Q: The design is an antibody Fv against a thiamine-binding protein domain-containing protein.

Target: MEQNYDINMYLTVTLAPNSPYNKSPEALSTIHPLITHVGQVGALDDVQMLSVSKQGWAQRSEEVLASLKAAQGINRVDVQSLRQRSKRDEL

Starting design: VH: EVQLVQSGAEVKKPGSSVKVSCKASGYTSTHGAISWVRQAPGQGLEWMGVIFLSGVFKNYAQKFQGRVTITADESTSTAYMELSSLRSEDTAVYYCARSRPGGSRIFQYWGQGTLVTVSS VL: NFMLTQPHSVSESPGKTVTISCTRSSGSIDFALVQWYQQRPGSAPTTVIYETSKRPSGVPDRFSGSIDSSSNSASLTISGLKTEDEADYYCQSTEFPVLYLVFGGGTKLTVL

Structure prediction before any mutation:
């Protein structure tokens, strides 16, 4: 399944240089049941994309983030969002 | 196509150990996890443990902790499951299974099974 | 640790609909993602449902999966039942936050 922001939230994780996840990035999905490993981001081999269903994110986002932050070998977790503000609200 | 080919059937005595191999073919640079699942005659499926072929990540079911050792040889794309201190109730078919890409918990591919018989 | 409880057996006539339940003993089944495997006699299991409600390629759309949050259970539903659907069916889910997989006890489906 390609990226679909209608049904998924996406995260990126930045791995430490010596992270065990560098050899097995699919293992990132073991950190929490709601996590799916999507793939490498661009040409950077230390940045991995993860997905979580929107419904799961709404209920369990704090658990997911806490699990990722507690995992050894993850330097940074970023939530990806596609949000646009309409100018119809008038300034 | 991904295939999982396991080593052949074994007959063992109580108190001994058995080591079953599972060779993945058709694997590329993206590996899923290899899990081991057993099924005693007339019984259900029982998860034993998991390993990634890098050998860095593994976990065992609590029931088997201390008796099972799961290893991997990344260069040959082969996982191994060793069960020690065998008893007659360890008689079962032992399967290896590979997870789907992106997840570690969905068994897309199954090996043919290896019958291990522990005779008194 | 948790358990997944399934009925030991179910039976139904060809063309009818059967539902196999899978109840989780502790922790929420919501978002725990449930897989369903079919096993015919003498064969390795095959996946019929993954991630609670998704079908692998080649699995007929008469197989469907769902969750009932109030009973903390998942269900496999097979409509238009065929004799080749006679098999053992296992649900499977995982323990958070460690990869720890649990199978249900299995359900023998008889098509009479």
């Amino acid at each position: 399944m390609e990226q679909n922001y209608d049904i998924n939230m996406y995260l990126t994780v930045t791995l430490a240089p010596n992270s065990p996840y560098n050899k097995s990035p699919e293992a990132l999905s073991t950190i929490h049941p709601l996590i799916t490993h999507v793939g490498q981001v661009g040409a950077l081999d230390d940045v991995q994309m993860l997905s979580v269903s929107k419904q799961g994110w709404a209920q369990r986002s704090e658990e997911v983030l806490a699990s990722l932050k507690a995992a050894q070998g993850i330097n940074r977790v970023d939530v990806q969002s596609l949000r646009q503000r309409s100018k119809r609200d008038e300034l | 196509e991904v295939q999982l080919v396991q080593s052949g059937a074994e007959v063992k005595k109580p108190g001994s150990s058995v080591k079953v191999s599972c060779k993945a073919s058709g694997y590329t640079s993206t590996h899923g996890a290899i899990s081991w699942v057993r099924q005693a005659p007339g019984q259900g499926l029982e998860w034993m443990g998991v390993i990634f072929l890098s050998g860095v990540f593994k976990n065992y079911a609590q029931k088997f902790q201390g008796r099972v050792t799961i290893t991997a040889d990344e260069s040959t794309s082969t996982a191994y499951m060793e069960l020690s201190s065998l008893r007659s109730e360890d008689t079962a078919v032992y399967y290896c299974a590979r997870s789907r890409p992106g997840g570690s918990r969905i068994f897309q591919y199954w090996g043919q099974g290896t019958l291990v018989t522990v005779s008194s | 640790n948790f358990m997944l409880t399934q009925p030991h057996s179910v039976s139904e006539s060809p063309g009818k609909t059967v539902t196999i339940s899978c109840t989780r003993s502790s922790g929420s089944i919501d978002f725990a993602l449930v897989q369903w495997y079919q096993q015919r006699p003498g064969s390795a299991p095959t996946t019929v449902i993954y991630e609670t409600s998704k079908r692998p390629s080649g699995v007929p759309d008469r197989f469907s999966g769902s969750i009932d949050s109030s009973s903390n259970s998942a269900s496999l539903t097979i409509s238009g039942l065929k004799t080749e659907d006679e098999a053992d069916y296992y649900c499977q889910s995982t323990e958070f936050p460690v990869l720890y997989l649990v199978f249900g006890g299995g359900t023998k489906l008889t098509v009479l």

How does it sit?

A: With each chain numbered sequentially, heavy-chain F52, V56 and F57 cover a helical patch between target P20 and T30. Heavy-chain G102, S104 and R105 form hydrogen bonds along target S29 to H37, and light-chain T94 and F96 meet target P33. Every structure and effect here is computed by a prediction model, not measured.

Q: Gain, loss or no change from F to T at light-chain position 31?

A: A large predicted gain, making this the best design so far. The phenylalanine lay against target L34, Q55, G56 and Q59; threonine only grazes target P33, R60 and E63. However, light-chain D30 gains a salt bridge to target R60, and light-chain L33 reaches target P33. The smaller residue may let the loop settle better.

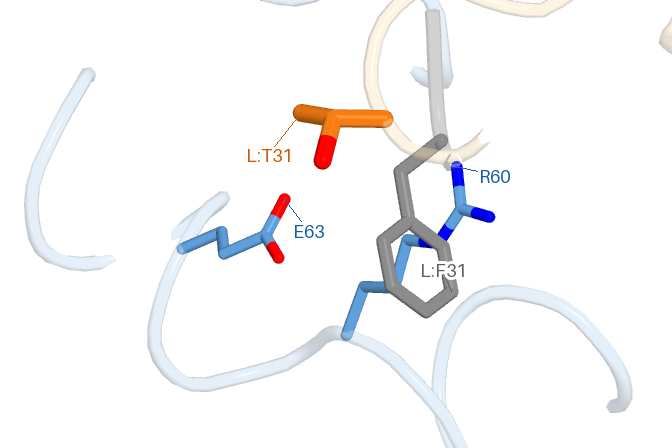
Light-chain F31 (gray) to T (orange), with target R60 and E63 (blue) and the old binder laid onto the new pose. Each close-up shows one of several predicted models, with close polar atoms joined by dashes; the discussion ignores those that don't recur across predictions.

Q: What would you expect from S to L at heavy-chain position 104 with T to W at light-chain position 94?

A: Weaker predicted binding. Leucine trades a hydrogen bond to target S29 for packing against target T30, while tryptophan loses threonine's faint contact with target P33. Heavy-chain R105 also switches hydrogen-bond partners. Either mutation could be responsible.

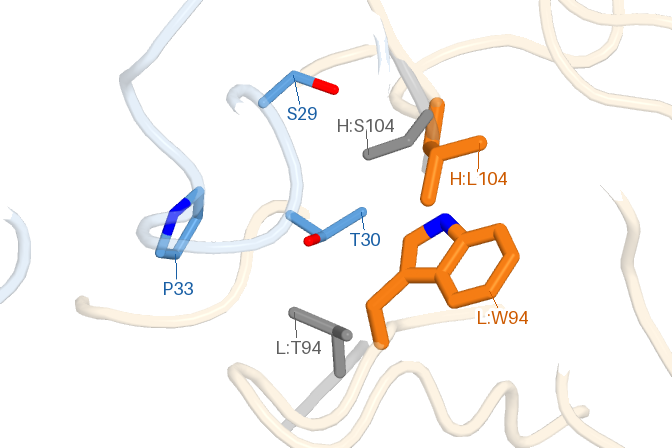
Heavy-chain S104 to L and light-chain T94 to W, with target S29, T30 and P33.

Q: What happens to binding with F to I at heavy-chain position 57 and T to F at light-chain position 31?

A: It is predicted to deteriorate sharply, leaving no reliable pose. This candidate removes a ring covering target P20, Y21, S24 and A27, but also undoes the earlier gain, so isoleucine's share is unclear.

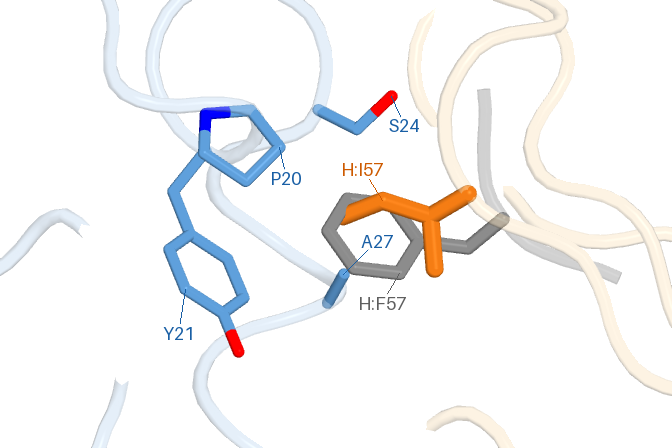
Heavy-chain F57 to I, with target P20, Y21, S24 and A27.

Q: Gain, loss or no change from F to V at heavy-chain position 52 with V to E at heavy-chain position 56?

A: A large predicted loss, and the binder's placement becomes uncertain. The ring rested on target E26, A27 and T30, and the original valine on target P20. Lost packing, a charge beside proline, or both may be the cause.

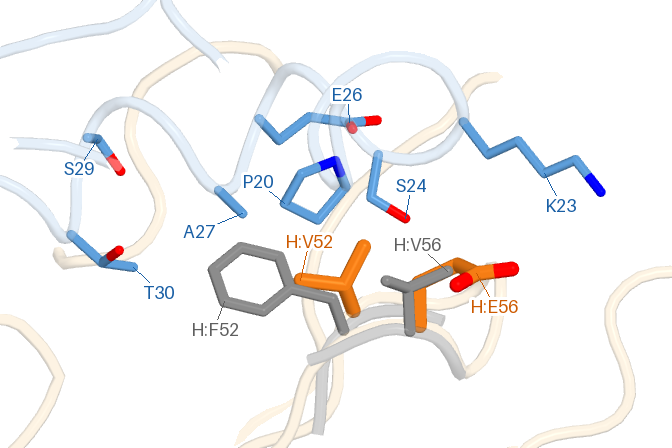
Heavy-chain F52 to V and V56 to E, with target P20, E26, A27 and T30.

Q: What would you expect from R to I at heavy-chain position 105 with K to T at light-chain position 54?

A: Much weaker predicted binding, without a trustworthy pose. Arginine hydrogen-bonded to the backbone of target S29 and T30 and leaned on target P33; lysine bonded to target S53. Isoleucine's side chain cannot donate hydrogen bonds, though the two mutations' effects cannot be separated.

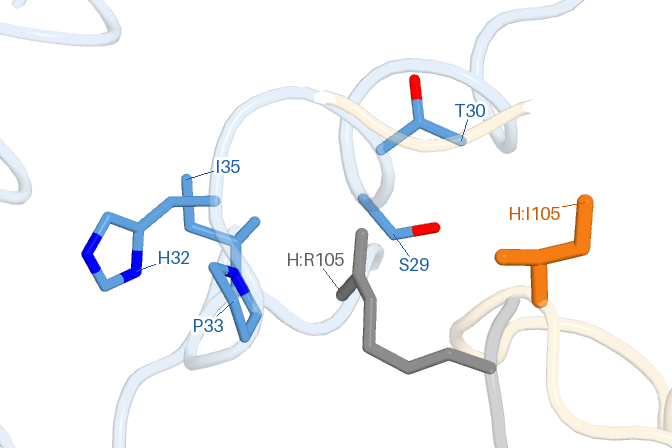
Heavy-chain R105 to I, with target S29, T30 and P33.

Q: What happens when the binder carries D to N at light-chain position 30?

A: Predicted binding deteriorates greatly. Aspartate held target R60 through a salt bridge and a backbone hydrogen bond; asparagine merely brushes target L34 and Q59. The two are similar in size, suggesting that charge matters in this design.

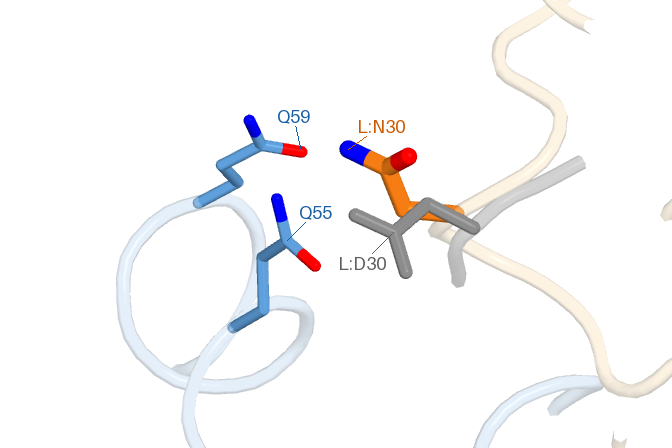
Light-chain D30 to N, with target Q55 and Q59 and the old binder laid onto the new pose.

Q: Gain, loss or no change from F to G at heavy-chain position 52?

A: A large predicted loss, with no dependable placement. Glycine has no side chain to cover target E26, A27 and T30, so the ring seems to be an anchor in its own right.

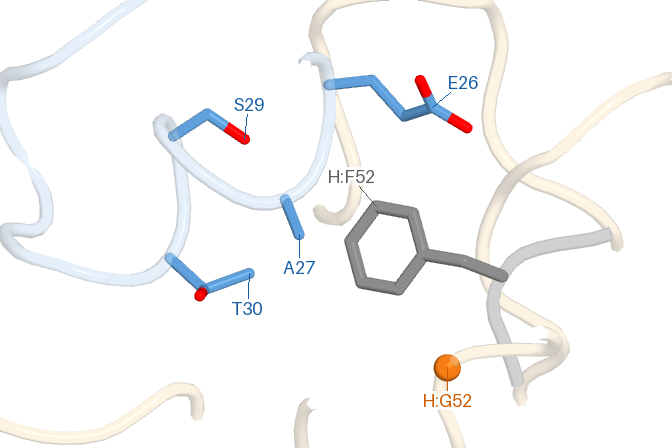
Heavy-chain F52 to G, with target E26, A27 and T30.

Q: What would you expect G to T at heavy-chain position 103 to do to binding?

A: Strengthen it, the prediction says, and this becomes the best design so far. Glycine skimmed target S29; threonine also skims target T36. Such faint contacts explain little, though threonine might steady the loop by restricting its backbone.

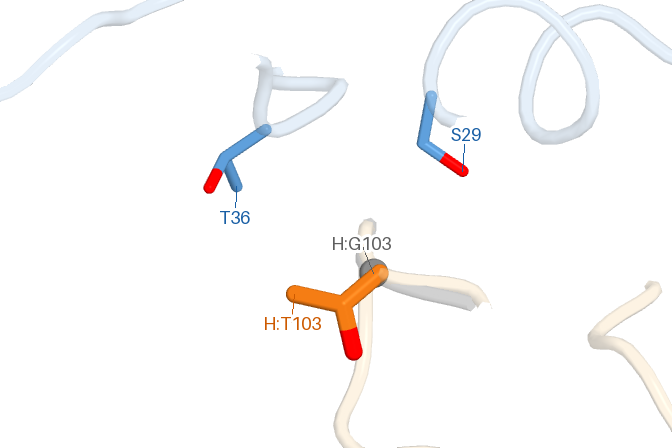
Heavy-chain G103 to T, with target S29 and T36.

Q: What happens with F to M at heavy-chain position 57 and G to N at heavy-chain position 102?

A: Modelled binding falls steeply. Methionine keeps target P20, Y21 and A27 but loses S24. Asparagine retains the backbone pairing with target H37 and adds a hydrogen bond and packing there. A flexible chain may replace a flat ring poorly, or the loop may need glycine.

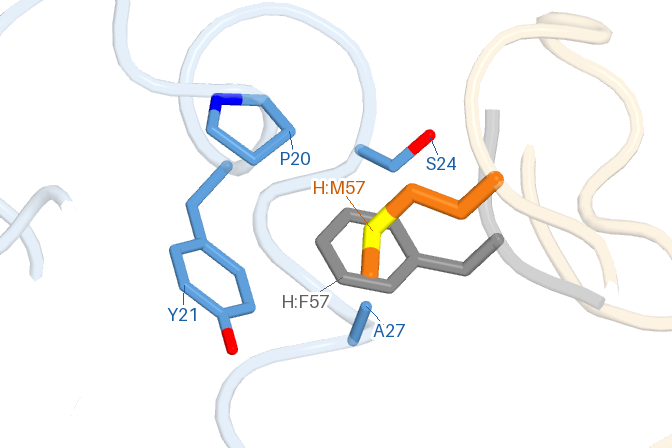
Heavy-chain F57 to M, with target P20, Y21, S24 and A27.

Q: Gain, loss or no change from F to V at heavy-chain position 57?

A: A large predicted loss. Valine reaches target S24 and A27 but no longer P20 or Y21, and heavy-chain S104 loses a hydrogen bond to target S29. Spanning this patch appears to take a broad ring.

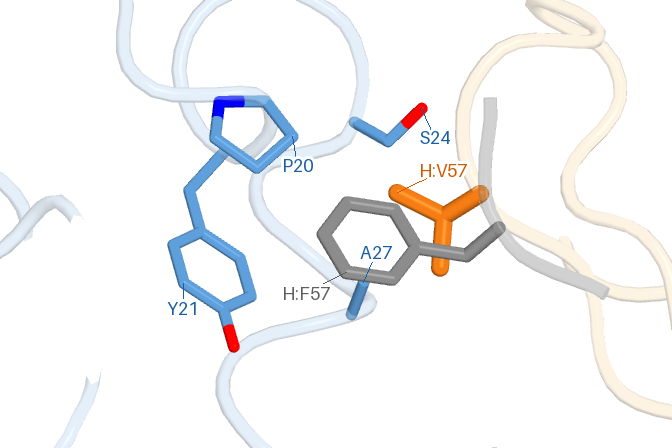
Heavy-chain F57 to V, with target P20, Y21, S24 and A27.

Q: What would you expect from F to L at heavy-chain position 107 with T to S at light-chain position 94?

A: Stronger predicted binding, so both join the best design so far. Neither heavy-chain residue touches the target steadily, and serine has less contact with target P33 than threonine had. The contacts do not explain the gain or show which mutation supplies it.

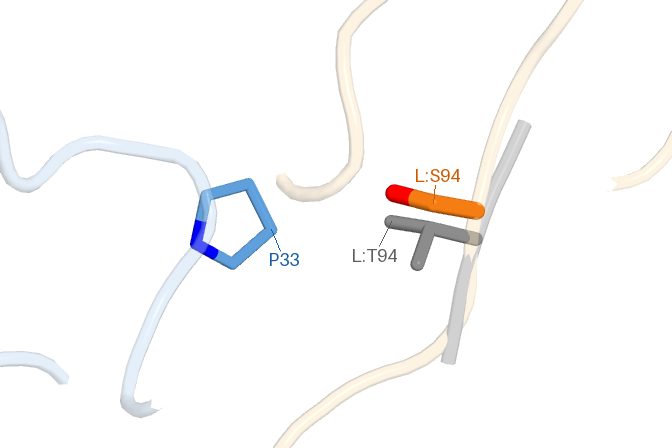
Light-chain T94 to S, with target P33.

Q: What happens with P to G at light-chain position 97?

A: Predicted binding stays about level, and the mutation is not kept. Proline's glancing contacts with target T30 and I31 disappear, as does light-chain F96's packing against target H32, apparently at little cost.

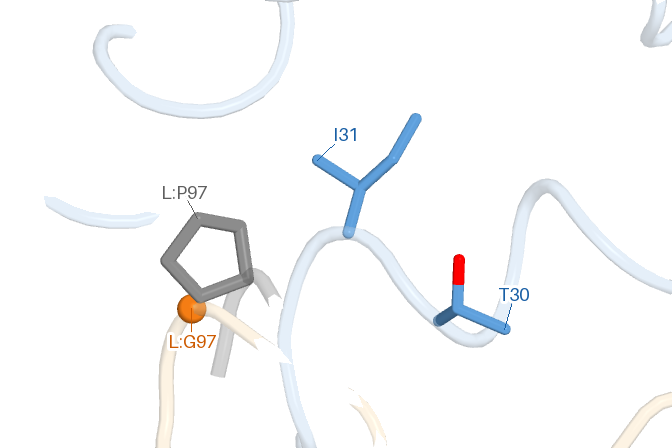
Light-chain P97 to G, with target T30 and I31.

Q: Gain, loss or no change from S to Y at heavy-chain position 29 with P to T at light-chain position 97?

A: Essentially no predicted change, so neither is kept. Serine only grazed target E26, and proline target T30 and I31. Their replacements make no lasting contact, suggesting both positions are peripheral.

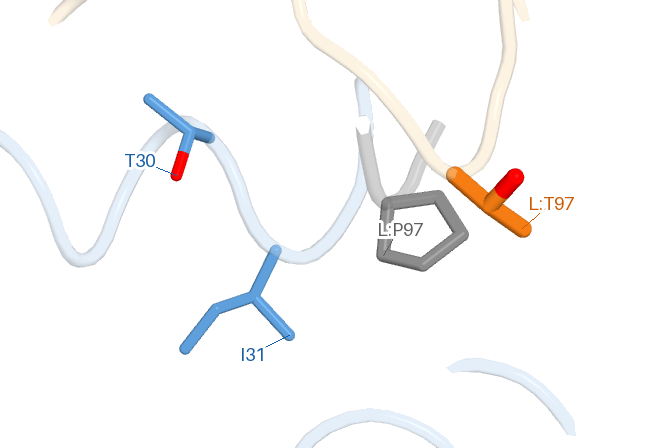
Light-chain P97 to T, with target T30 and I31.

Q: What would you expect L to I at light-chain position 33 to do?

A: Next to nothing in the prediction, and leucine stays. Isoleucine keeps target P33 but loses L34. Light-chain T31 gives up a hydrogen bond to target R60 while light-chain F96 picks up target E63, perhaps balancing out.

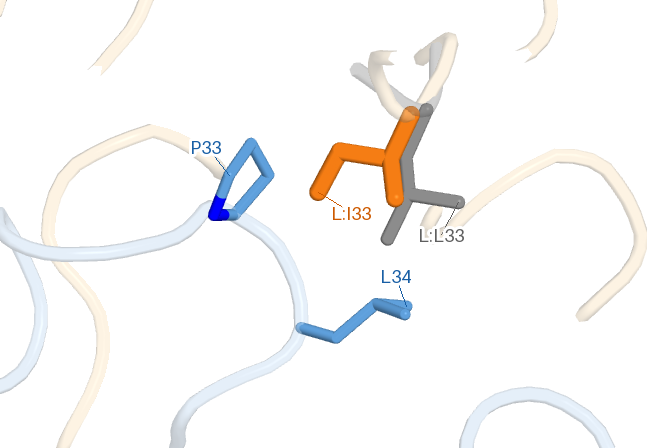
Light-chain L33 to I, with target P33 and L34.

Q: What happens with G to Y at heavy-chain position 102 and D to Y at light-chain position 30?

A: Binding is predicted to deteriorate. The heavy-chain tyrosine keeps the backbone pairing with target H37 and rests against target M1 and H37. The light-chain tyrosine packs and hydrogen-bonds with target Q59 and R60, whereas aspartate by now only brushed R60. Heavy-chain S104 loses its backbone bond to target S29, which may contribute, but neither mutation can be singled out.

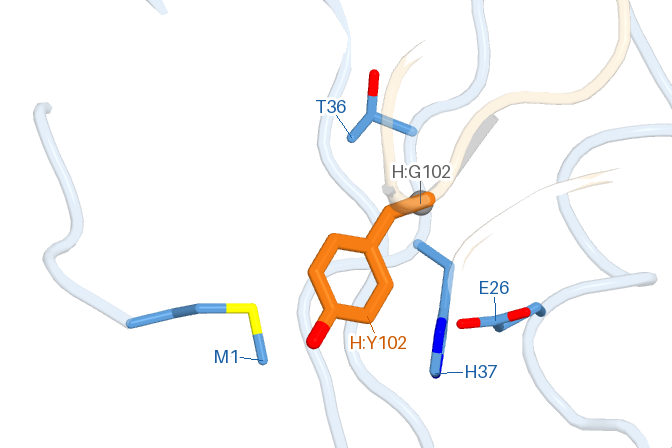
Heavy-chain G102 to Y, with target M1, E26, T36 and H37.

Q: Which candidate ranks best overall?

A: The one with heavy-chain T103 and L107 and light-chain T31 and S94. It ranks far above the start, with a confidently predicted interface.

Its sequences: VH: EVQLVQSGAEVKKPGSSVKVSCKASGYTSTHGAISWVRQAPGQGLEWMGVIFLSGVFKNYAQKFQGRVTITADESTSTAYMELSSLRSEDTAVYYCARSRPGTSRILQYWGQGTLVTVSS VL: NFMLTQPHSVSESPGKTVTISCTRSSGSIDTALVQWYQQRPGSAPTTVIYETSKRPSGVPDRFSGSIDSSSNSASLTISGLKTEDEADYYCQSSEFPVLYLVFGGGTKLTVL

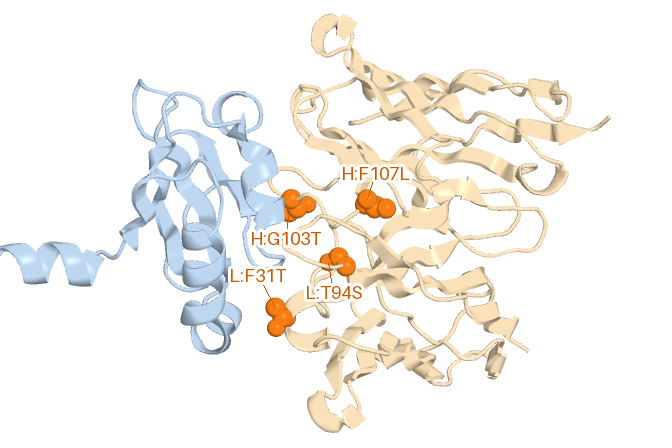
The final complex, with the target pale blue, the binder pale orange and side chains that differ from the start as orange spheres.

Q: What does this target want from a binder?

A: The predictions favor aromatic rings at heavy-chain positions 52 and 57, covering the target's helical patch. They also favor keeping heavy-chain G102, S104 and R105 for hydrogen bonds to target H37, S29 and T30, though that evidence comes from paired mutations. Threonine is preferred to glycine at heavy-chain position 103.

On the light chain, they favor a small polar residue at 31 and aspartate at 30 near target R60, with a branched hydrophobic residue at 33 against target P33. Light-chain position 97 tolerates change. They argue against shrinking either heavy-chain ring, neutralizing light-chain D30 or putting a bulky ring at light-chain position 31.